# Designing a minibinder for the Rieske domain of basil flavonoid 8-hydroxylase 2

The target is the Rieske domain of chloroplastic flavonoid 8-hydroxylase 2 from *Ocimum basilicum*: WYPVASVCDLDKRRPHGRKVIGIDVVVWWDRKENAWKVFDDTCPHRLAPLSEGRIDQWGRLQCVYHGWCFDGAGACKFIPQAPHHGPPVETSKKACVKGVYPSCVRNGIVWF

The starting design is a 64-residue minibinder: QRIENMSLDQVRELAELTIRLLRREGIHIDERIERYAREIRMYVRNGRIREARRVLMRMIEYLL

Predicted starting complex, target first:
């Protein structure tokens, strides 16, 4: 387990970017599961940092570039209603976040 | 993951981060944690990477 953030420094309303031993992660609050989540800080669509995005009105992590929304398991739940290609990418790969880490809180610290 | 590949700088980084986060939360840093931190600093200063990694792992296991 790696320490990443003190809960007292985290705002449940927005994602937070951290780097720990060369690993870029986003720490964000999933209100559906009432848990701090830790993902790779890379949106699978255009590799934008997820930490620069937002948490939408349904509690999903939304990428800043094309607005893809991810749930607490890293599954892409929404691609905005813009008329562009439906499922992403020319490959058969899923639109899921590539790195979803197990996470826990101990001693007020988020560990992943 | 790749703890066995951690450099001396990465061991120092994790140890310092752990202590900083505990202090940020106002958690009492007991004598055992202080001893682990001192041992890690000593091993890193002396280039003793395997010992530094081992003490870091013991400190983290104690906190979890």
């Amino acid at each position: 387990w790696y320490p990443v953030a003190s809960v007292c420094d985290l705002d449940k309303r927005r994602p937070h970017g951290r780097k720990v031993i060369g690993i870029d992660v986003v720490v964000w609050w999933d209100r559906k599961e009432n848990a701090w989540k830790v993902f790779d800080d890379t949106c699978p669509h255009r590799l934008a940092p997820l930490s620069e995005g937002r948490i939408d009105q349904w509690g999903r992590l939304q990428c800043v570039y094309h607005g893809w929304c991810f749930d607490g398991a890293g599954a892409c739940k929404f691609i905005p209603q813009a008329p562009h290609h439906g499922p992403p990418v020319e490959t058969s790969k899923k639109a899921c976040v590539k790195g979803v880490y197990p996470s826990c809180v101990r001693n007020g610290i988020v560990w992943f | 993951q790749r703890i066995e590949n951690m450099s001396l700088d990465q061991v120092r980084e994790l140890a310092e981060l752990t202590i900083r986060l505990l202090r940020r939360e106002g958690i009492h840093i007991d004598e055992r944690i202080e001893r682990y931190a001192r041992e890690i600093r000593m091993y890193v200063r002396n280039g003793r990477i395997r010992e530094a990694r081992r003490v870091l792992m013991r400190m983290i296991e104690y906190l979890l």

The target site combines hydrophobic and aromatic residues (Trp1, Tyr2, Pro3, Val20, Ile21, Ile109, Trp111) with a more polar region around Ser6, Asp9 and Asn107. The binder's first helix lays Leu14, Leu17, Leu21 and Leu22 across this surface, flanked by polar contacts from Glu13, Arg24 and Glu25. The end of its third helix meets target Trp111.

All structures and outcomes here are computed predictions, not measurements. Each mutant is built on the baseline, the best design so far, and compared with it.

## 1. Q1F, I3F, E13M and L63N

The predicted effect of Q1F, I3F, E13M and L63N on binding is strongly unfavorable. In the baseline, binder Glu13 hydrogen-bonds to the backbone of target Ile21 and binder Leu63 rests on target Trp111, while binder Gln1 and Ile3 make little contact. The mutant cannot be placed reliably on the target, so its contacts are unknown and no single substitution can be blamed.

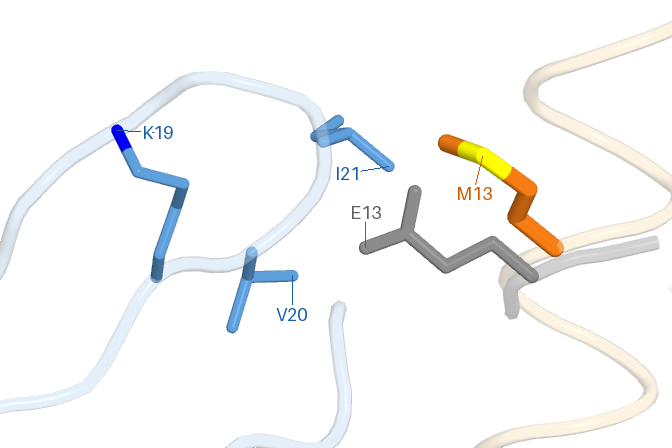
E13M beside target Lys19, Val20 and Ile21, with the old side chain gray, the new one orange and target residues blue. Here and below, any dashes link polar atoms that lie close in one sampled model; the text counts only contacts that most of the models share.

## 2. Q10L and E13M

Q10L with E13M seems to diminish predicted affinity sharply. Binder Gln10 and Glu13 both lie against target Ile21, so hydrophobic replacements might look suitable, yet no dependable binding mode emerges. Methionine cannot reproduce the glutamate's hydrogen bond, a plausible cause shared with the first mutant, although E13M is not isolated.

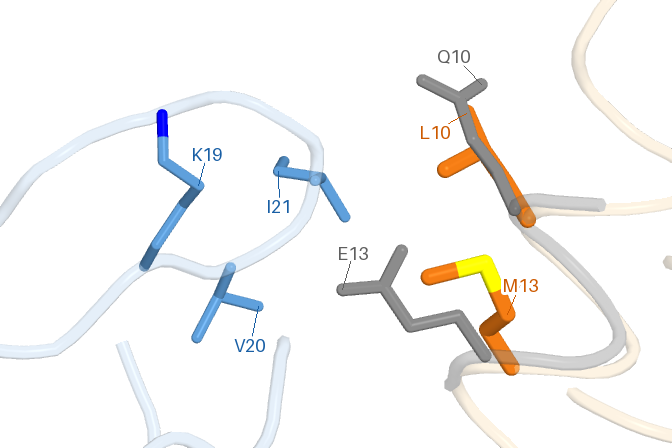
E13M and Q10L near target Lys19, Val20 and Ile21.

## 3. E13L, L21W, I27L and I60M

If E13L, L21W, I27L and I60M are engineered into this binder, the target is expected to find it a far looser partner. Its placement is again uncertain. The binder loses Glu13, and tryptophan may be too large for the space its Leu21 occupies among target Pro3, Ala5, Ser6 and Ile109. The milder changes, facing target Asn107 and Trp111, cannot be judged separately.

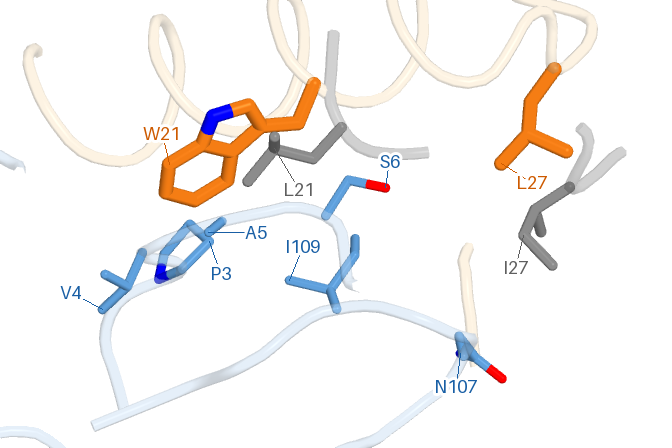
L21W and I27L with target Pro3 through Ser6, Asn107 and Ile109.

## 4. L14I and R32D

The computed effect of L14I with R32D is favorable, and both enter the baseline. Binder Ile14 keeps the leucine's contacts with target Tyr2 and Ile21 and adds Pro3, suggesting that branching nearer the backbone fits this hydrophobic patch better. Binder position 32, in the second helix, makes no lasting contact in either form, but an indirect contribution remains possible.

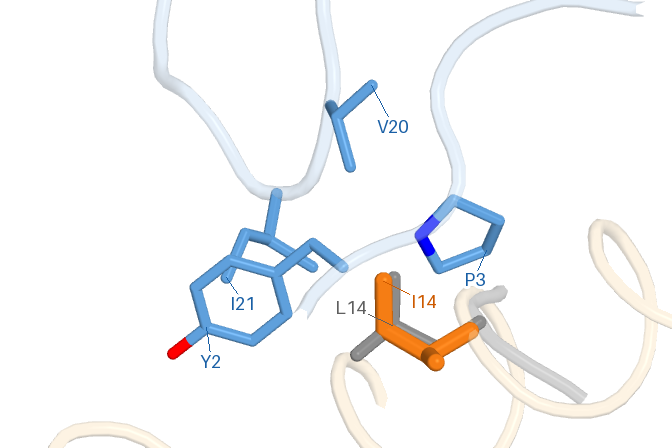
L14I among target Tyr2, Pro3, Val20 and Ile21.

## 5. R2M and D9S

R2M with D9S seems to leave predicted affinity intact, so neither is kept. Binder Met2 settles against target Tyr2, which the arginine only grazes, while binder position 9 stays off the interface. Methionine generally suits an aromatic neighbor, but the added contact brings no evident benefit here.

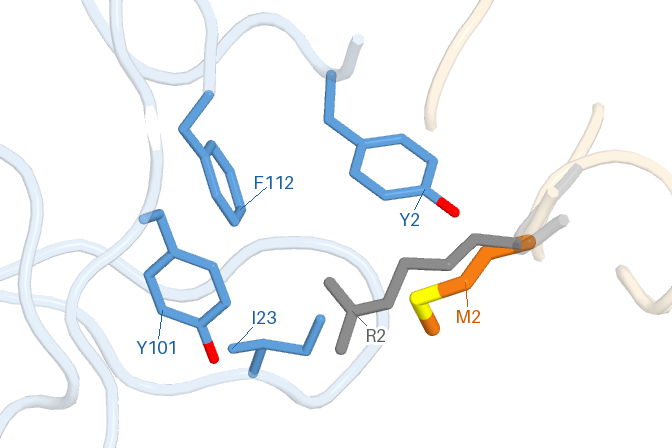
R2M with target Tyr2, Ile23, Tyr101 and Phe112.

## 6. I14N, I27E, Y43L and Y62R

With I14N, I27E, Y43L and Y62R, the binder is predicted to be a much looser partner. Binder Asn14 trades packing against target Tyr2, Pro3 and Ile21 for a hydrogen bond to the Trp1 backbone. Other contacts rearrange, and binder Glu13 loses its hydrogen bond. Since the other substituted positions have little or no contact, a polar amide in the hydrophobic patch is the likeliest cause.

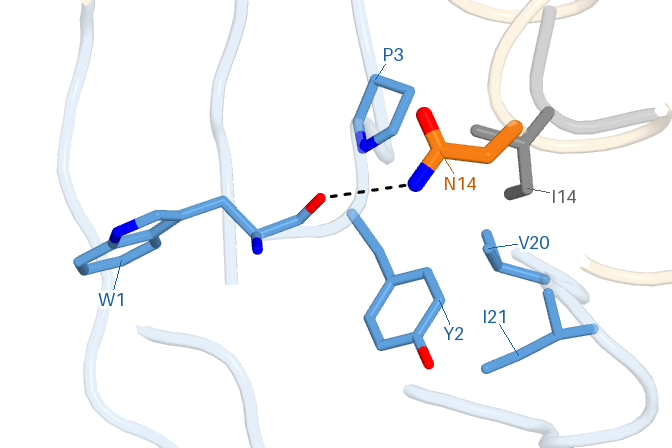
I14N with target Trp1, Tyr2, Pro3, Val20 and Ile21.

## 7. Q10E and E61A

The modelled effect of Q10E with E61A is essentially null, and the baseline stands. Binder Glu10 lies against target Ile21 just as the similarly shaped glutamine does, and binder position 61 remains uninvolved. The backbone of binder Leu64 gains a hydrogen bond to target Arg106, without apparent advantage.

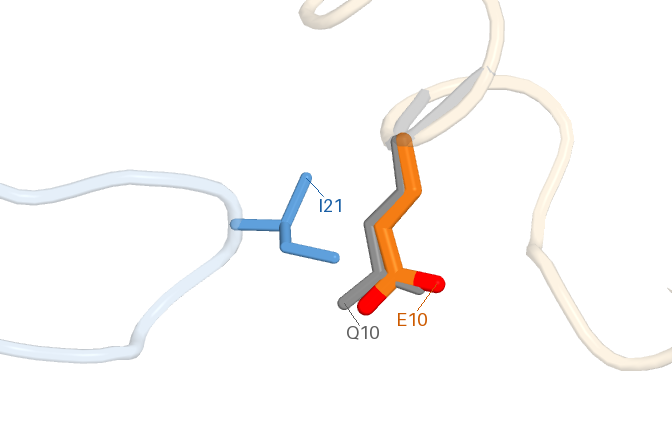
Q10E beside target Ile21.

## 8. R2M, M6L, M57E and I60V

Together, R2M, M6L, M57E and I60V seem to enhance predicted affinity, and all are carried forward. Two glancing contacts with target Tyr2 become firmer: binder Met2 hydrogen-bonds to it through its own backbone, and binder Leu6 packs against it. In the binder's third helix, Val60 still reaches target Trp111 and position 57 stays clear. Closer engagement of target Tyr2 may explain the gain, but no substitution earns the credit alone.

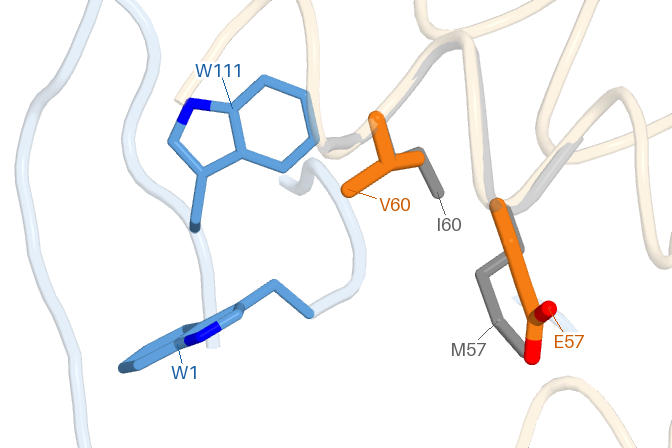
I60V and M57E with target Trp1 and Trp111.

## 9. L63Y

If L63Y is introduced, the target is expected to find the binder a looser partner, so leucine stays. Binder Tyr63 preserves both the backbone hydrogen bond to target Asn107 and the contact with Trp111. However, binder Leu64 parts from target Arg106, even as binder Leu21 picks up target Val4. The larger ring may disturb the fit of the binder's C-terminus.

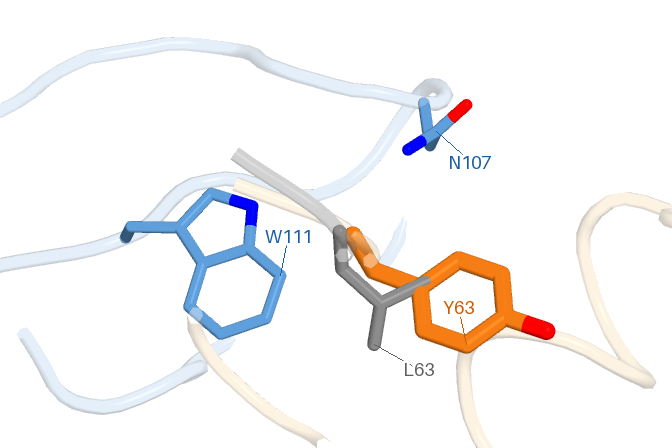
L63Y beside target Asn107 and Trp111.

## 10. L17M and E25W

The predicted effect of L17M with E25W is strongly unfavorable. Binder Glu25 hydrogen-bonds to target Ser6 and the backbone of Val7 and Cys8, a role suited to a carboxylate. Tryptophan touches target Cys8, Asn107 and Gly108 but makes none of those bonds, which is probably the main cost. Binder Met17 retains contact with target Pro3 and Val20, while binder Leu6 slips off target Tyr2.

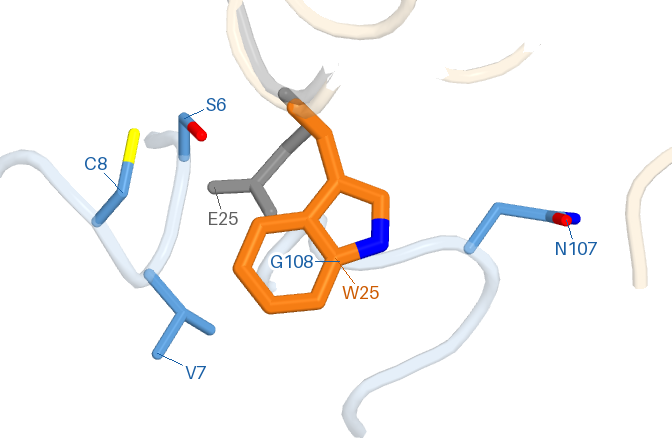
E25W with target Ser6, Val7, Cys8, Asn107 and Gly108.

## 11. I27V

I27V seems to enhance modelled affinity and joins the baseline. In the loop after the binder's first helix, valine nestles against target Asn107, which isoleucine only brushes. This substitution is made alone, so the credit is clear. The shorter side chain may let the loop sit more snugly.

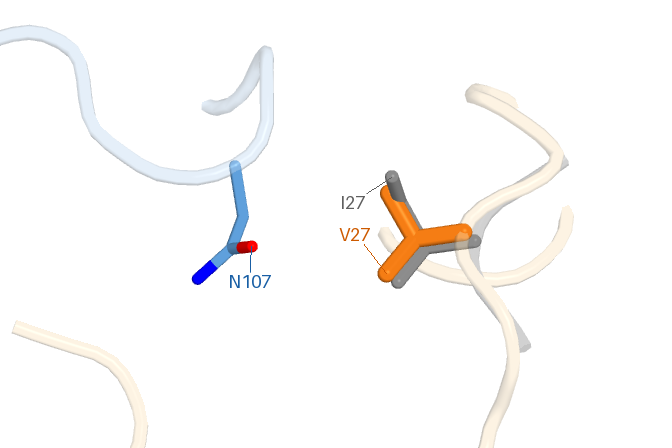
I27V beside target Asn107.

## 12. L6M, Q10E, E31S and V60I

Given L6M, Q10E, E31S and V60I, the binder is predicted to be an essentially unchanged partner, and none is adopted. Binder Met6 only skims target Tyr2 and binder Met2 loses its hydrogen bond there, but binder Gln1 gains contact with target Trp1, perhaps compensating. Binder positions 10 and 60 keep their partners, and position 31 has none. Two substitutions from mutant 8 are reversed here, a caution against crediting either too firmly.

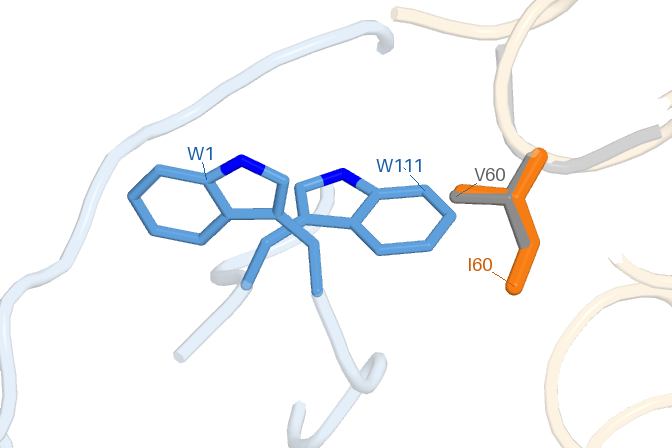
V60I with target Trp1 and Trp111.

## 13. T18M and L63H

The computed effect of T18M with L63H is strongly unfavorable. Binder His63 adds a hydrogen bond to target Asn107 but gives up the leucine's packing against target Trp111. Binder Met18 presses on target Pro3 and Trp111, which threonine scarcely reaches, while binder Val27 and Leu64 lose target Asn107 and Arg106, respectively. Lost hydrophobic packing, crowding by methionine, or both could be responsible.

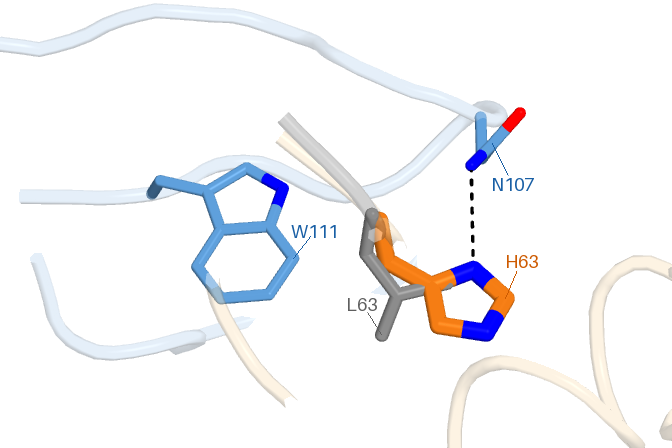
L63H beside target Asn107 and Trp111.

## 14. L21K and E25T

L21K with E25T seems to diminish predicted affinity greatly. Binder Lys21 gains a backbone hydrogen bond to target Ser6 but loses Pro3, and brings a charge beside target Ala5 and Ile109. Binder Thr25, apparently too short for the glutamate's hydrogen bonds, touches only target Gly108. Binder Met2, Leu6 and Leu17 also lose contacts, suggesting that the disturbance spreads along the interface.

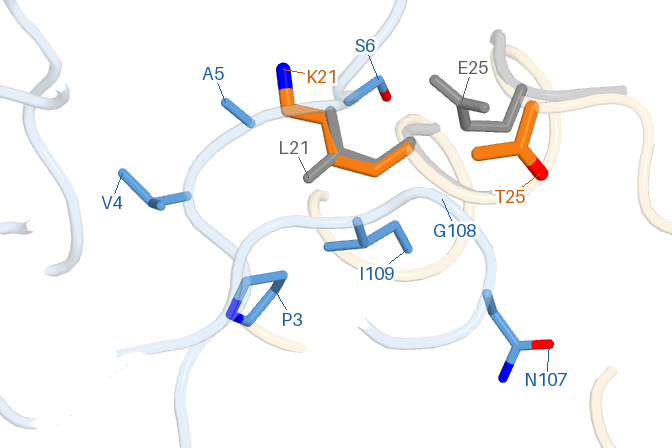
L21K and E25T with target Pro3 through Ser6 and Asn107 through Ile109.

## 15. E57Q

If E57Q is made, the target is expected to find the binder much the same partner, so glutamate remains. Neither residue makes lasting target contact from this position in the binder's third helix. The negative charge therefore appears to matter little.

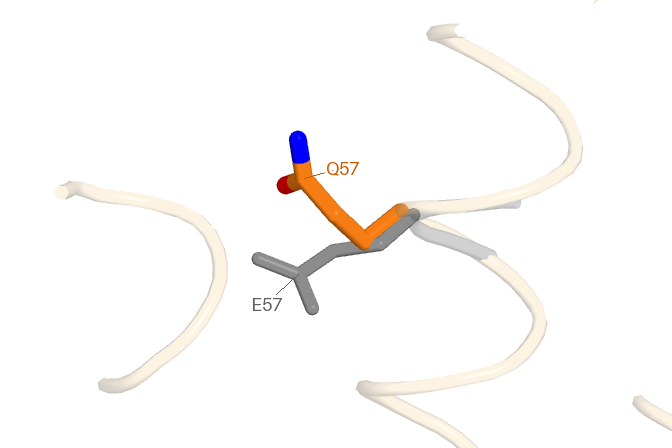
E57Q, with no target residue close enough to be drawn.

## 16. E4A and Q10E

The predicted effect of E4A with Q10E is favorable, and both enter the baseline. Binder position 4 stays off the target and position 10 still rests on target Ile21, so their contacts do not explain the gain. Q10E also appears in mutants 7 and 12 without improvement, which hints at E4A or the combination but proves neither.

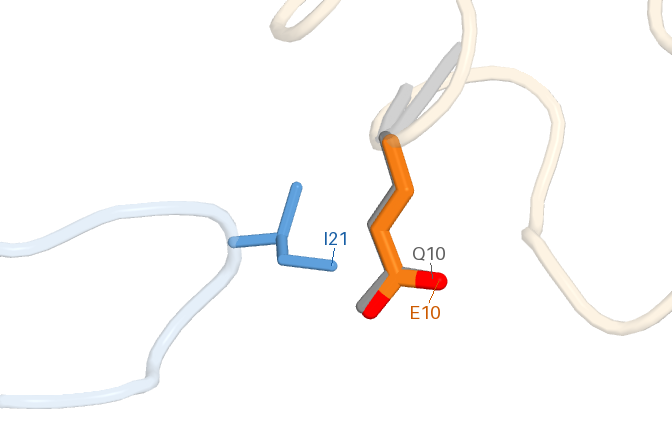
Q10E next to target Ile21.

## 17. Q1S

Q1S seems to leave computed affinity intact and is not kept. In the baseline, binder Gln1 lies against target Tyr2 and Phe112 and hydrogen-bonds to the latter's backbone. Serine loses all of this, and binder Arg24 stops packing against target Ser6 and Cys8. Binder Met2 now leans on target Tyr2 and may compensate, or the lost contacts may simply be worth little.

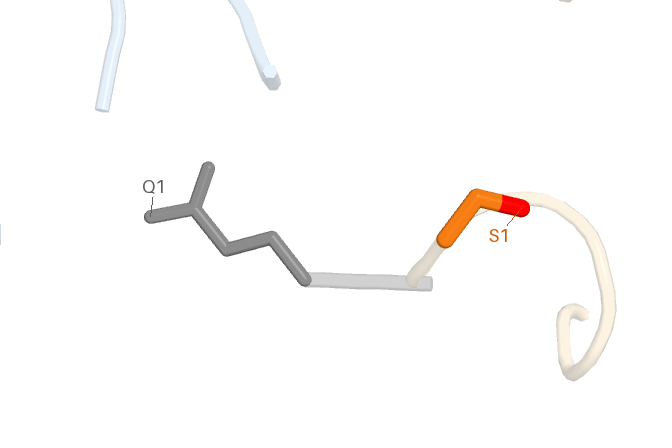
Q1S, with the old binder laid onto the new pose and no target residue close enough to be drawn.

## 18. I14L and L17Y

With I14L and L17Y, the binder is predicted to be a far looser partner. Binder Tyr17 hydrogen-bonds to the backbone of target Val4 but leaves Val20. Target Ile21 loses its packing with binder positions 10 and 14 and its hydrogen bond with binder Glu13. Because the starting design accommodates Leu14, the bulky tyrosine is the likelier cause, perhaps by displacing the helix.

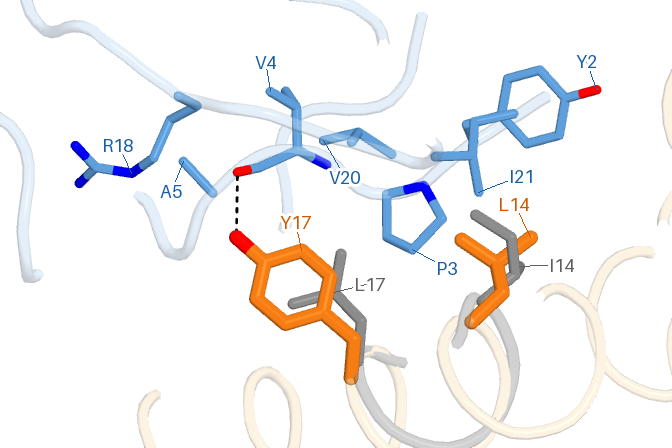
I14L and L17Y with target Tyr2 through Ala5, Arg18, Val20 and Ile21.

## 19. I14W and R24T

The modelled effect of I14W with R24T is strongly unfavorable. Binder Trp14 reaches target Trp1 in place of Ile21, and binder Thr24 cannot form the arginine's salt bridge with target Asp9. The hydrogen bonds of binder Met2 and Glu13 disappear, as does the contact of binder Val60 with target Trp111. Excess bulk and the missing charge pair are both plausible causes.

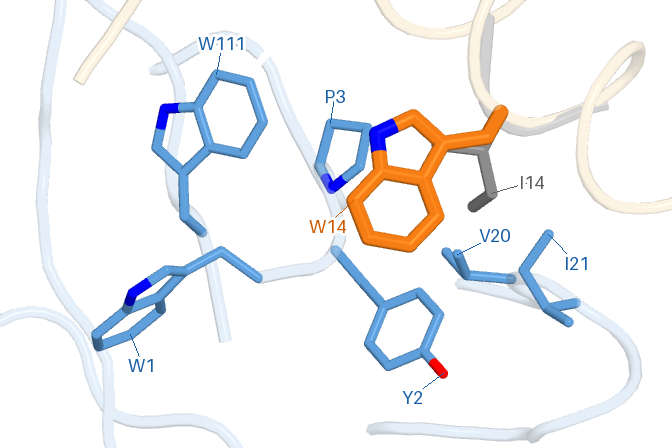
I14W with target Trp1, Tyr2, Pro3, Val20, Ile21 and Trp111.

## The resulting design

The best design is mutant 16, which carries R2M, E4A, M6L, Q10E, L14I, I27V, R32D, M57E and I60V. It is predicted to bind far better than the starting design, through a confidently modelled interface.

Its sequence is: QMIANLSLDEVREIAELTIRLLRREGVHIDEDIERYAREIRMYVRNGRIREARRVLERMVEYLL

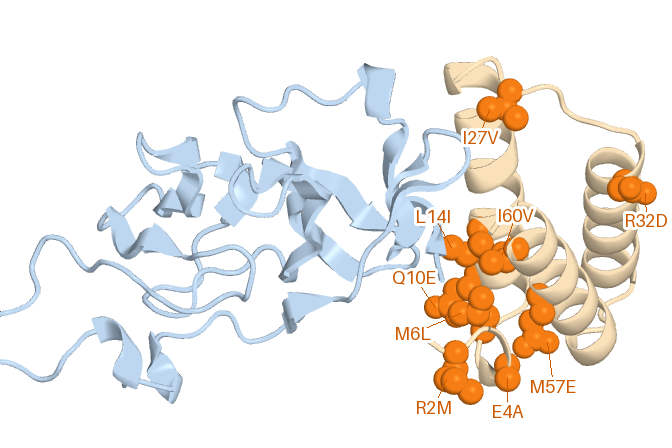
The whole final complex, with the target pale blue, the binder pale orange and side chains that differ from the start as orange spheres.

## What this target wants from a binder

The predictions favor a first helix with medium-sized aliphatic side chains at its center: binder Ile14, Leu17 and Leu21, covering target Tyr2, Pro3, Val20, Ile21 and Ile109. They also favor polar anchors on either side. Binder Glu13 bonds to the backbone of target Ile21, binder Arg24 pairs with target Asp9, and binder Glu25 bonds to target Ser6 through Cys8. These preferences are inferred from combined substitutions.

Around that core, the clearest predicted preferences are binder Val27 over isoleucine at target Asn107, and binder Leu63 over tyrosine at target Trp111. Binder position 60 appears to accept valine or isoleucine, and the N-terminal loop has several workable ways to meet target Tyr2.

The predictions disfavor designs that put large rings or polar groups at those central aliphatic positions, or that replace the charged anchors with hydrophobic or short side chains. A new hydrogen bond is not expected to help when it comes at the expense of that central packing.